# Shaping a nanobody against a Staphylococcaceae AMP-binding protein

One helical isoleucine stands out on this AMP-binding protein from Staphylococcaceae: three CDR2 side chains of the starting nanobody converge on it. All structures and effects here come from comparing computed models, and nothing is measured.

Target: MKDIVYSLIENEKNYPDQIAIRHNDETINYRELNQYTNRLAELIKDSQSPLIVYGHMSPYMIVGMLASLKAGCGYVPIDVSMPEDRISSIIEKVEPDYTLNTTESLLDIKHNHIFDLNIFNDMDTS

Starting nanobody: QVQLVESGGGLVQAGGSLRLSCTASGYTFDDLDAAWYRQAPGKERELVAAIIFNILIIYADSVKGRFTISRDNTKNTVSLQMDSLKPEDTAVYYCNAWFWSYEDGTMGNFWGQGTQVTVSS

Folding the sequences together gives this model.
Amino acid sequence: MKDIVYSLIENEKNYPDQIAIRHNDETINYRELNQYTNRLAELIKDSQSPLIVYGHMSPYMIVGMLASLKAGCGYVPIDVSMPEDRISSIIEKVEPDYTLNTTESLLDIKHNHIFDLNIFNDMDTS
Amino acid sequence: QVQLVESGGGLVQAGGSLRLSCTASGYTFDDLDAAWYRQAPGKERELVAAIIFNILIIYADSVKGRFTISRDNTKNTVSLQMDSLKPEDTAVYYCNAWFWSYEDGTMGNFWGQGTQVTVSS
């Protein structure tokens, strides 16, 4: 996993405008990937628990994963298809400080600060 | 337990092709992220290719344009298509996979035994 993070950082240097992630019509180039992951890593830098990354095949699932590795807290991916009782069990065990919700759906998790994708919007104006 | 078994290695002439496969047992690759690593004698293991969440694909610079990583969920495999092989591609190739174990509350990280690839001039 550490080698993958290093590879992505190296690609930002060498290929900043190349597409890093493409899913359907959504794309993120390496410059954006680095900017988004740095933004989220700063927001979660004080986390005592893994970041919950909630969604399904969104490029922002990758942003959540990489940001958690940059911040040093780790991550727990949760797919939207997961039953609510299982999600509750995981939350109780993990005790997350933060969640990144990559979907447009409302996510109700007790005792947890939930970020949505709006945290990246100001970065898209460059 | 999750076990990874590589196959498809062997001897090939320079310019040739091989297809490596990694088959998981005890788990499906739908829930796994995967990578191929390689290690030549006397050298450190290096990342060759990775596929994460079925979306992000990463290649080492030395293999870009020649190698292709892919998943086949019907066969529960991750494959590495290696074209235009060079003698410097000679190494043991390792399958690596990881997933979050909700039951254990930890991340599982698994390695195959490796498969030898030898490219002759």
């Amino acid at each position: 996993m550490k080698d993958i993070v290093y590879s992505l950082i190296e690609n930002e240097k060498n290929y900043p405008d190349q597409i890093a992630i493409r899913h359907n019509d959504e794309t993120i180039n390496y410059r954006e990937l680095n900017q988004y992951t740095n933004r989220l890593a700063e927001l979660i830098k004080d986390s005592q628990s893994p970041l919950i990354v909630y969604g399904h095949m969104s490029p922002y699932m990758i942003v959540g994963m990489l940001a958690s590795l940059k911040a040093g807290c780790g991550y727990v991916p949760i797919d939207v298809s997961m039953p609510e009782d299982r999600i509750s069990s995981i939350i109780e065990k993990v005790e997350p400080d933060y969640t990144l919700n990559t979907t447009e759906s409302l996510l109700d998790i007790k005792h947890n600060h939930i970020f949505d994708l709006n945290i990246f919007n100001d970065m898209d104006t460059s | 337990q999750v076990q990874l078994v590589e196959s498809g290695g062997g001897l090939v002439q320079a310019g040739g092709s091989l297809r490596l496969s990694c088959t998981a047992s005890g788990y499906t690759f739908d829930d796994l992220d995967a990578a191929w690593y390689r290690q030549a004698p006397g050298k450190e293991r290096e990342l060759v290719a990775a596929i994460i969440f079925n979306i992000l694909i990463i290649y080492a610079d030395s293999v870009k344009g020649r190698f292709t990583i892919s998943r086949d969920n019907t066969k529960n495999t991750v494959s590495l298509q290696m074209d235009s092989l060079k003698p410097e591609d000679t190494a043991v190739y390792y399958c690596n996979a990881w997933f979050w174990s909700y039951e254990d509350g930890t991340m599982g990280n698994f390695w195959g035994q490796g498969t030898q690839v030898t490219v002759s001039s």

Numbering is sequential along each chain, not Kabat or IMGT. Swaps are always in the binder, and the parent sequence is the best design so far.

## CDR3 and the CDR2 tip

S101->D + M107->H changes a serine with no steady contact and a methionine lying against target Y75. The model predicts improved binding, so this becomes the parent sequence. Neither new residue holds a steady contact, but framework Y37 and E44 now reach target M1. The benefit may be indirect.

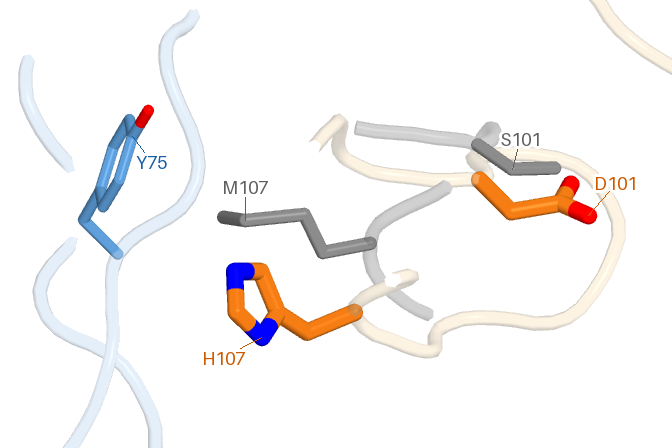
M107->H + S101->D near target Y75, with old side chains gray, new ones orange and target residues blue. Only one of the repeated predictions is pictured each time, with dashes for its possible hydrogen bonds; the text follows the consensus of the predictions, so the two can differ.

I55->F + W98->I replaces an isoleucine touching target M57 and I62, and a tryptophan that meets target I4 and hydrogen-bonds to Y75. The pair is worth a look because it impairs predicted binding. F55 adds target H23 and S58, but I98 touches only M1, which Y37 and E44 release. Losing the indole's interactions may outweigh the new ring.

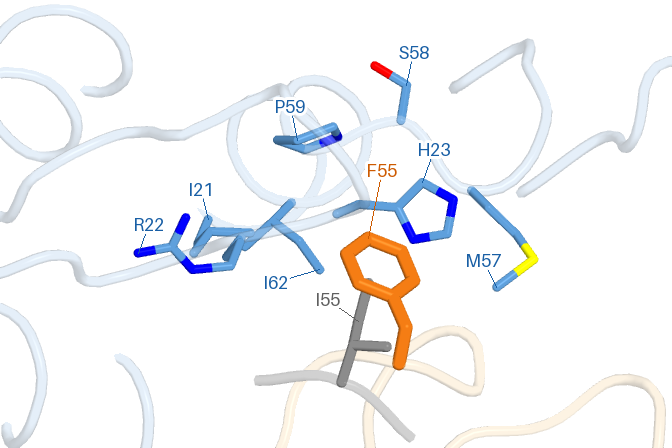
I55->F beside target H23, M57, S58 and I62.

I55->N + Y102->V changes that same isoleucine and a tyrosine that contacts target M82 and I90 and hydrogen-bonds to the P77 backbone. Judged against the parent sequence, predicted binding diminishes. The pose shifts, N55 finds no steady partner, and V102 only grazes target R86. Polar asparagine probably suits its greasy surroundings poorly.

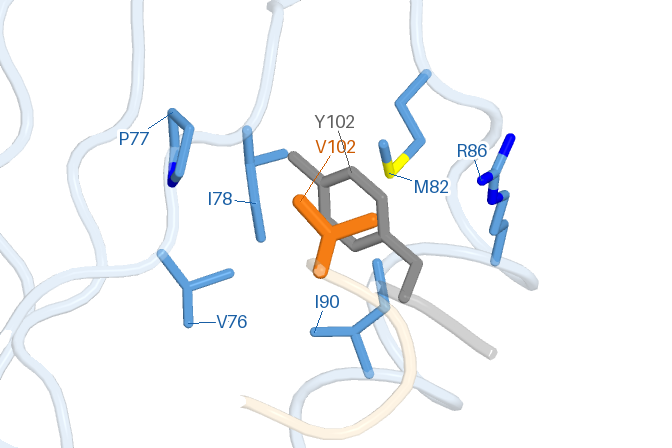
Y102->V near target P77, M82, R86 and I90.

F53->R + G105->L swaps a ring resting on target M61, I62 and M65, and a glycine without steady contacts. The modeled complex suggests tighter binding, and both swaps carry forward. R53 keeps only I62, while L105 meets target K93, plausibly along the lysine's hydrocarbon stem. Neither swap can take the credit alone.

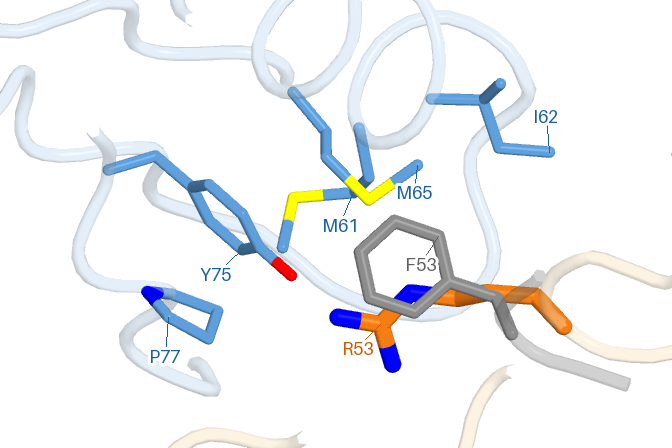
F53->R beside target M61, I62 and M65.

## The hydrophobic patches under CDR2 and CDR3

L56->M + W100->V alters a leucine among target A20, I21 and I62, and a tryptophan covering target V76 and P77. This is predicted to leave the binder holding the target much less tightly. M56 trades A20 for L33, V100 keeps only P77, and the framework's hold on target M1 weakens. Valine may be too small to replace the indole.

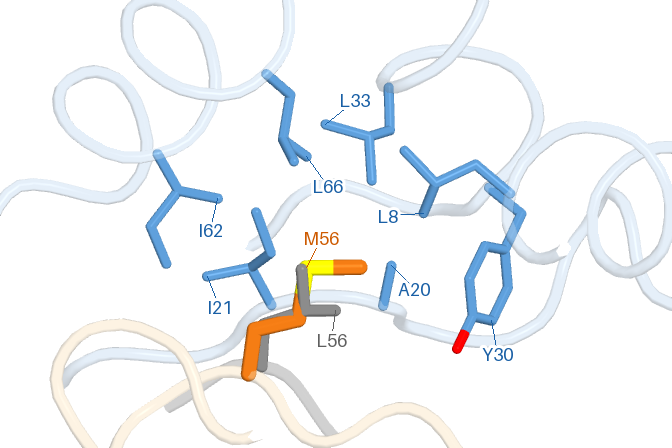
L56->M among target A20, I21, L33 and I62.

I55->R changes the residue now touching target I21, H23 and I62. Carrying it, the binder is predicted to bind far worse than the parent sequence. Arginine hydrogen-bonds to H23 and the M57 backbone, but I21 drops away, as do the Y37 and E44 contacts with target M1. Together with the phenylalanine and asparagine variants, this suggests a preference for compact aliphatic shape.

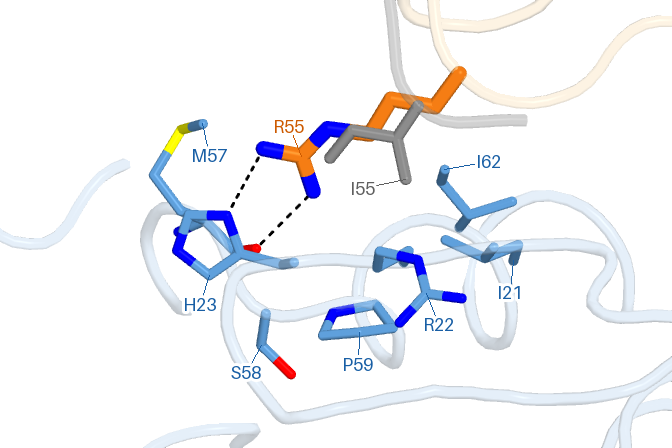
I55->R near target I21, H23, M57 and I62.

I52->F enlarges a side chain touching target I62 and M65. The model predicts sharply impaired binding. The ring gains target I4 but loses M65, and Y37 and E44 again let go of M1. An aromatic may be too bulky against these helices.

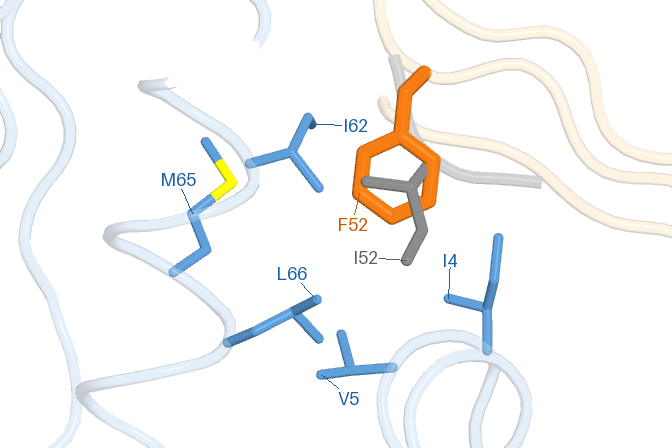
I52->F among target I4, I62 and M65.

## CDR3 and neighboring CDR1

E103->L replaces a glutamate with no steady target contact. It deserves a look because predicted binding drops steeply. Leucine finds no partner either, and Y37 shifts from target M1 to a hydrogen bond with D3. Local contacts don't explain a loss this large.

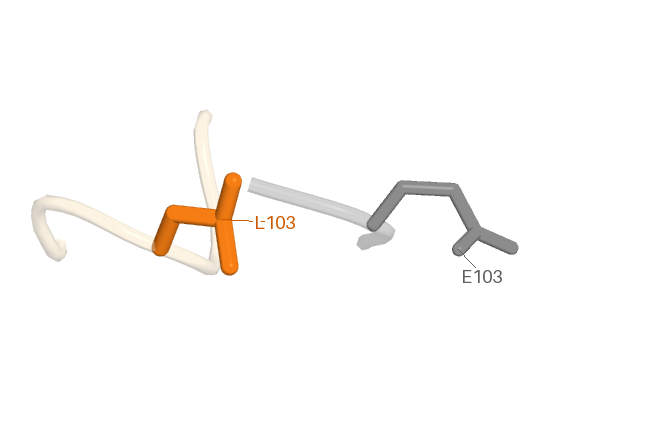
E103->L, with the old binder laid onto the new pose and no target residue close enough to draw.

D33->S + W100->I changes an aspartate that brushes target M65 and Y75, plus the tryptophan over V76 and P77. Against the parent sequence, predicted binding is greatly diminished. The model cannot place the binder reliably, so there are no new contacts to read. Shrinking W100 is a suspect again, though still not isolated.

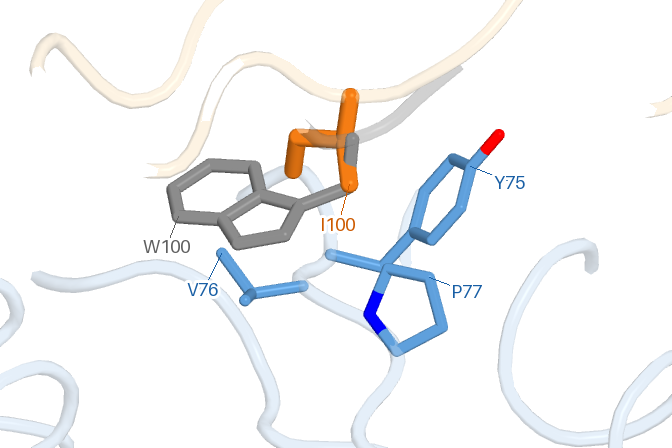
W100->I near target Y75, V76 and P77.

G108->Q adds a side chain where glycine has no steady contact. The modeled complex suggests tighter binding, making this the new parent sequence. Glutamine has no steady partner either. It might restrict CDR3's flexibility, but the contacts offer no explanation.

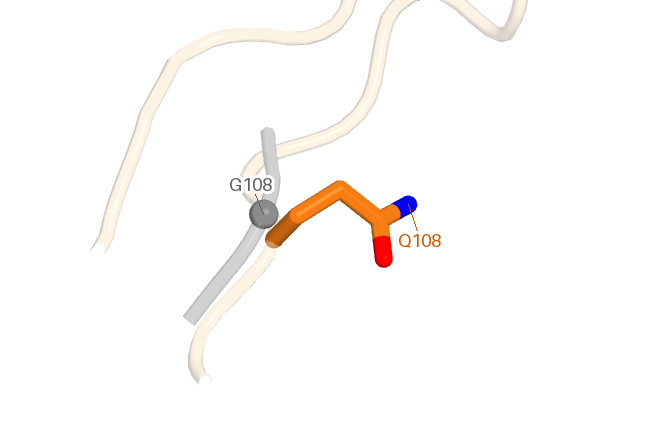
G108->Q, with no target residue close enough to draw.

## CDR1 and CDR2 along the target helices

D33->F replaces the aspartate lightly touching target M65 and Y75. The binder is predicted to bind less tightly as a result. The ring settles against M65, L69 and Y75, while binder W98 moves from target I4 to L69. The added packing may come at its neighbor's expense.

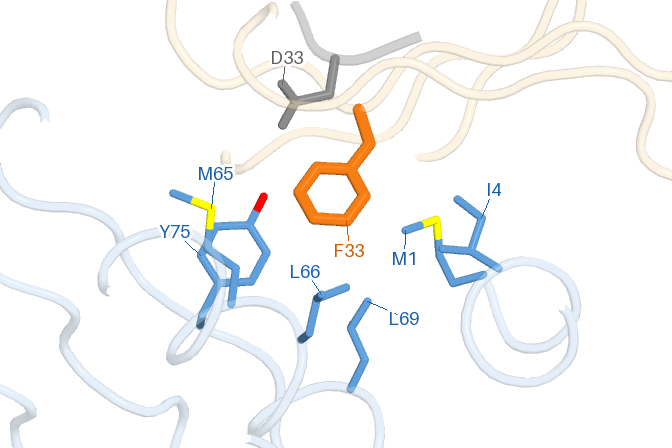
D33->F beside target M65, L69 and Y75.

D33->N + L56->I changes the same aspartate and the leucine contacting target A20, I21, L33 and I62. With both, the binder is expected to bind far worse. N33 keeps the faint contacts, I56 loses L33, and Y37 and E44 leave target M1. Either the lost charge or the altered branching could matter.

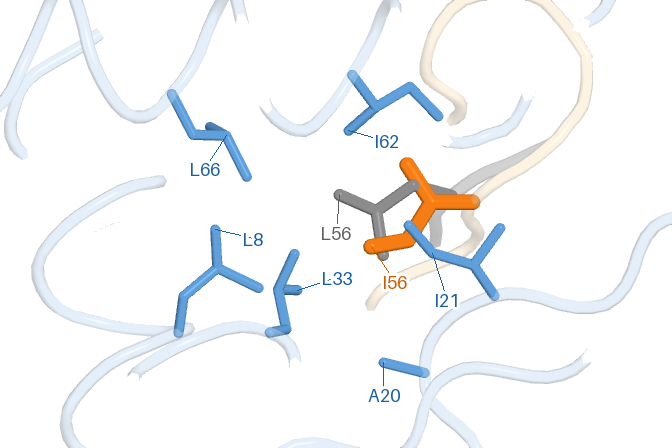
L56->I among target A20, I21, L33 and I62.

I52->Y replaces an isoleucine that now only skims target I4, I62, M65 and L66. Computed binding comes out strongly impaired. Tyrosine rests on M65 alone, while binder A50 loses target I4 and binder D61 loses E10. As with phenylalanine, a ring seems to fit poorly.

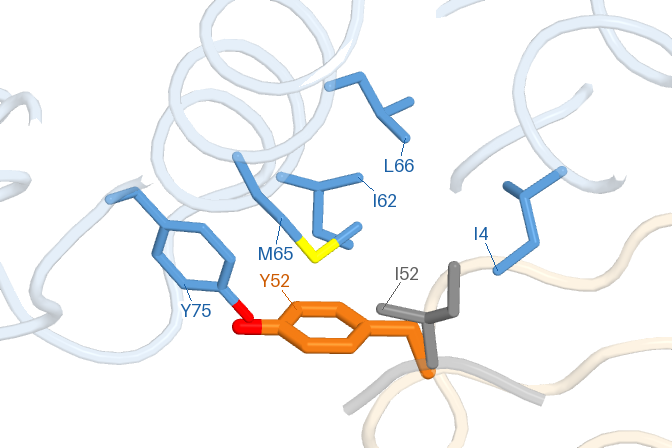
I52->Y near target I4, I62, M65 and L66.

D33->Y + L105->V changes the aspartate near target M65 and Y75 and the leucine against K93. This pair is of interest because it weakens predicted binding. V105 keeps K93 and adds V94. Y33 meets target I4 as binder A50 and W98 lose it, so a ring at 33 may again disturb its neighbors.

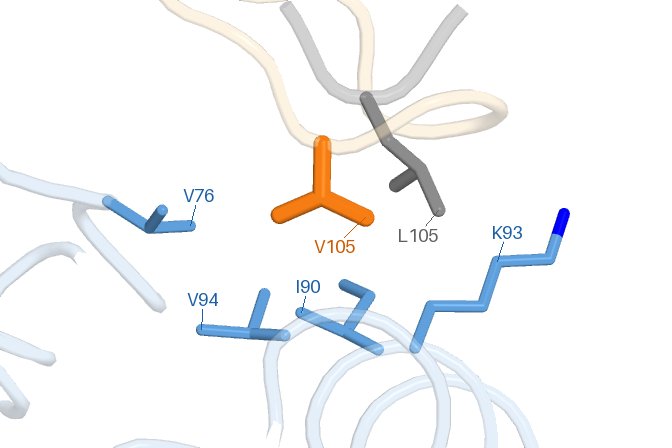
L105->V near target K93 and V94.

## The CDR2 pocket and the CDR3 rim

L56->G + Y59->F changes the leucine contacting target A20, I21, L33 and I62, and a tyrosine whose backbone hydrogen-bonds to target N11. Relative to the parent sequence, modeled binding falls. F59 lies against target I4, S7 and L8, but G56 has no steady contact, and Y37 and E44 lose M1. Emptying the pocket is a plausible cost.

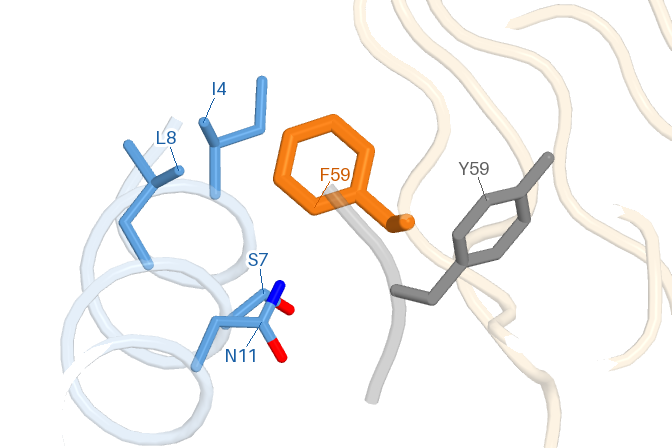
Y59->F beside target I4, S7, L8 and N11.

Y102->P removes the ring touching target M82 and I90 and the hydrogen bond to P77's backbone. The modeled complex suggests essentially unchanged binding, and the parent sequence stays. Proline's backbone accepts a hydrogen bond from target R86, which may compensate. Tyrosine thus looks dispensable here.

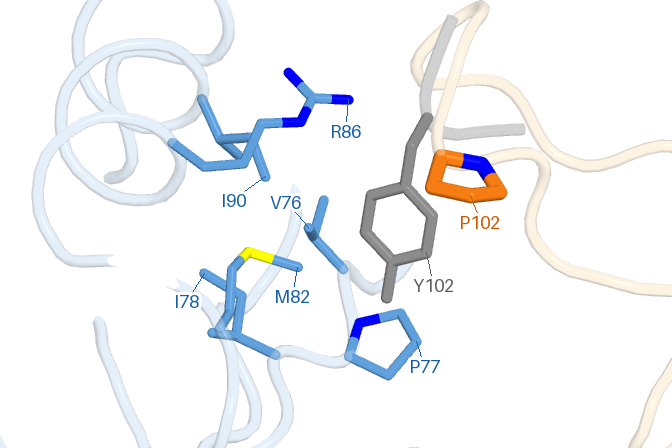
Y102->P near target P77, M82, R86 and I90.

R53->Y + L56->W replaces the arginine against target I62 and the leucine in the A20, I21, L33 and I62 pocket. This is expected to leave the binder holding the target far less tightly. Y53 adds target M61, and W56 spreads to I4, L8 and L66 and hydrogen-bonds to Y30. Yet Y37 and E44 lose target M1, suggesting that the bulk reseats the binder unfavorably.

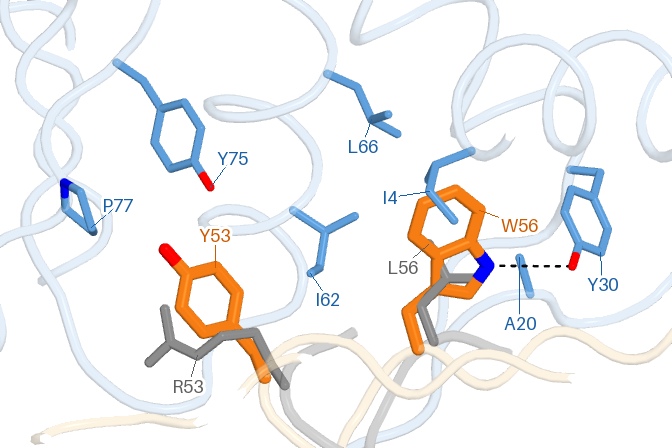
R53->Y + L56->W near target I4, A20, Y30, I62 and L66.

## What this target wants from a binder

The best design carries F53->R + S101->D + G105->L + M107->H + G108->Q, and is predicted to bind far better than the start, in a confidently modeled complex.

Final nanobody: QVQLVESGGGLVQAGGSLRLSCTASGYTFDDLDAAWYRQAPGKERELVAAIIRNILIIYADSVKGRFTISRDNTKNTVSLQMDSLKPEDTAVYYCNAWFWDYEDLTHQNFWGQGTQVTVSS

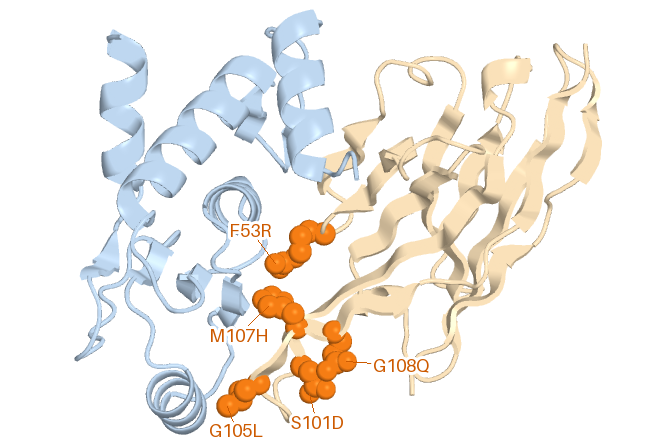
The final complex, with the target pale blue, the binder pale orange and side chains that differ from the start as orange spheres.

The predictions favor medium aliphatic side chains in CDR2: I52 beside the target helices, with I55 and L56 over target I21 and I62. Arginine works at 53, at least alongside L105.

In CDR3, they favor tryptophans at 98, against target I4, and at 100, over V76 and P77, though both were only swapped in pairs. L105 covers target K93, H107 ends up hydrogen-bonded to the Y75 backbone, and 102 accepts tyrosine or proline. D33, E103 and Q108 are preferred to the alternatives tried, despite little or no contact.

The framework contributes too. Y37 and residues 44 to 47 hold the target's first few residues, while D61 and K64 hydrogen-bond around target E10 to Q18. Many variants predicted to be weaker lose contacts with target M1, though that could be a symptom rather than a cause.

The models argue against rings at 33 and 52, arginine at 55, and probably against shrinking W100 or reshaping L56. Extra local contacts often accompany poorer predicted binding when the rest of the interface slips.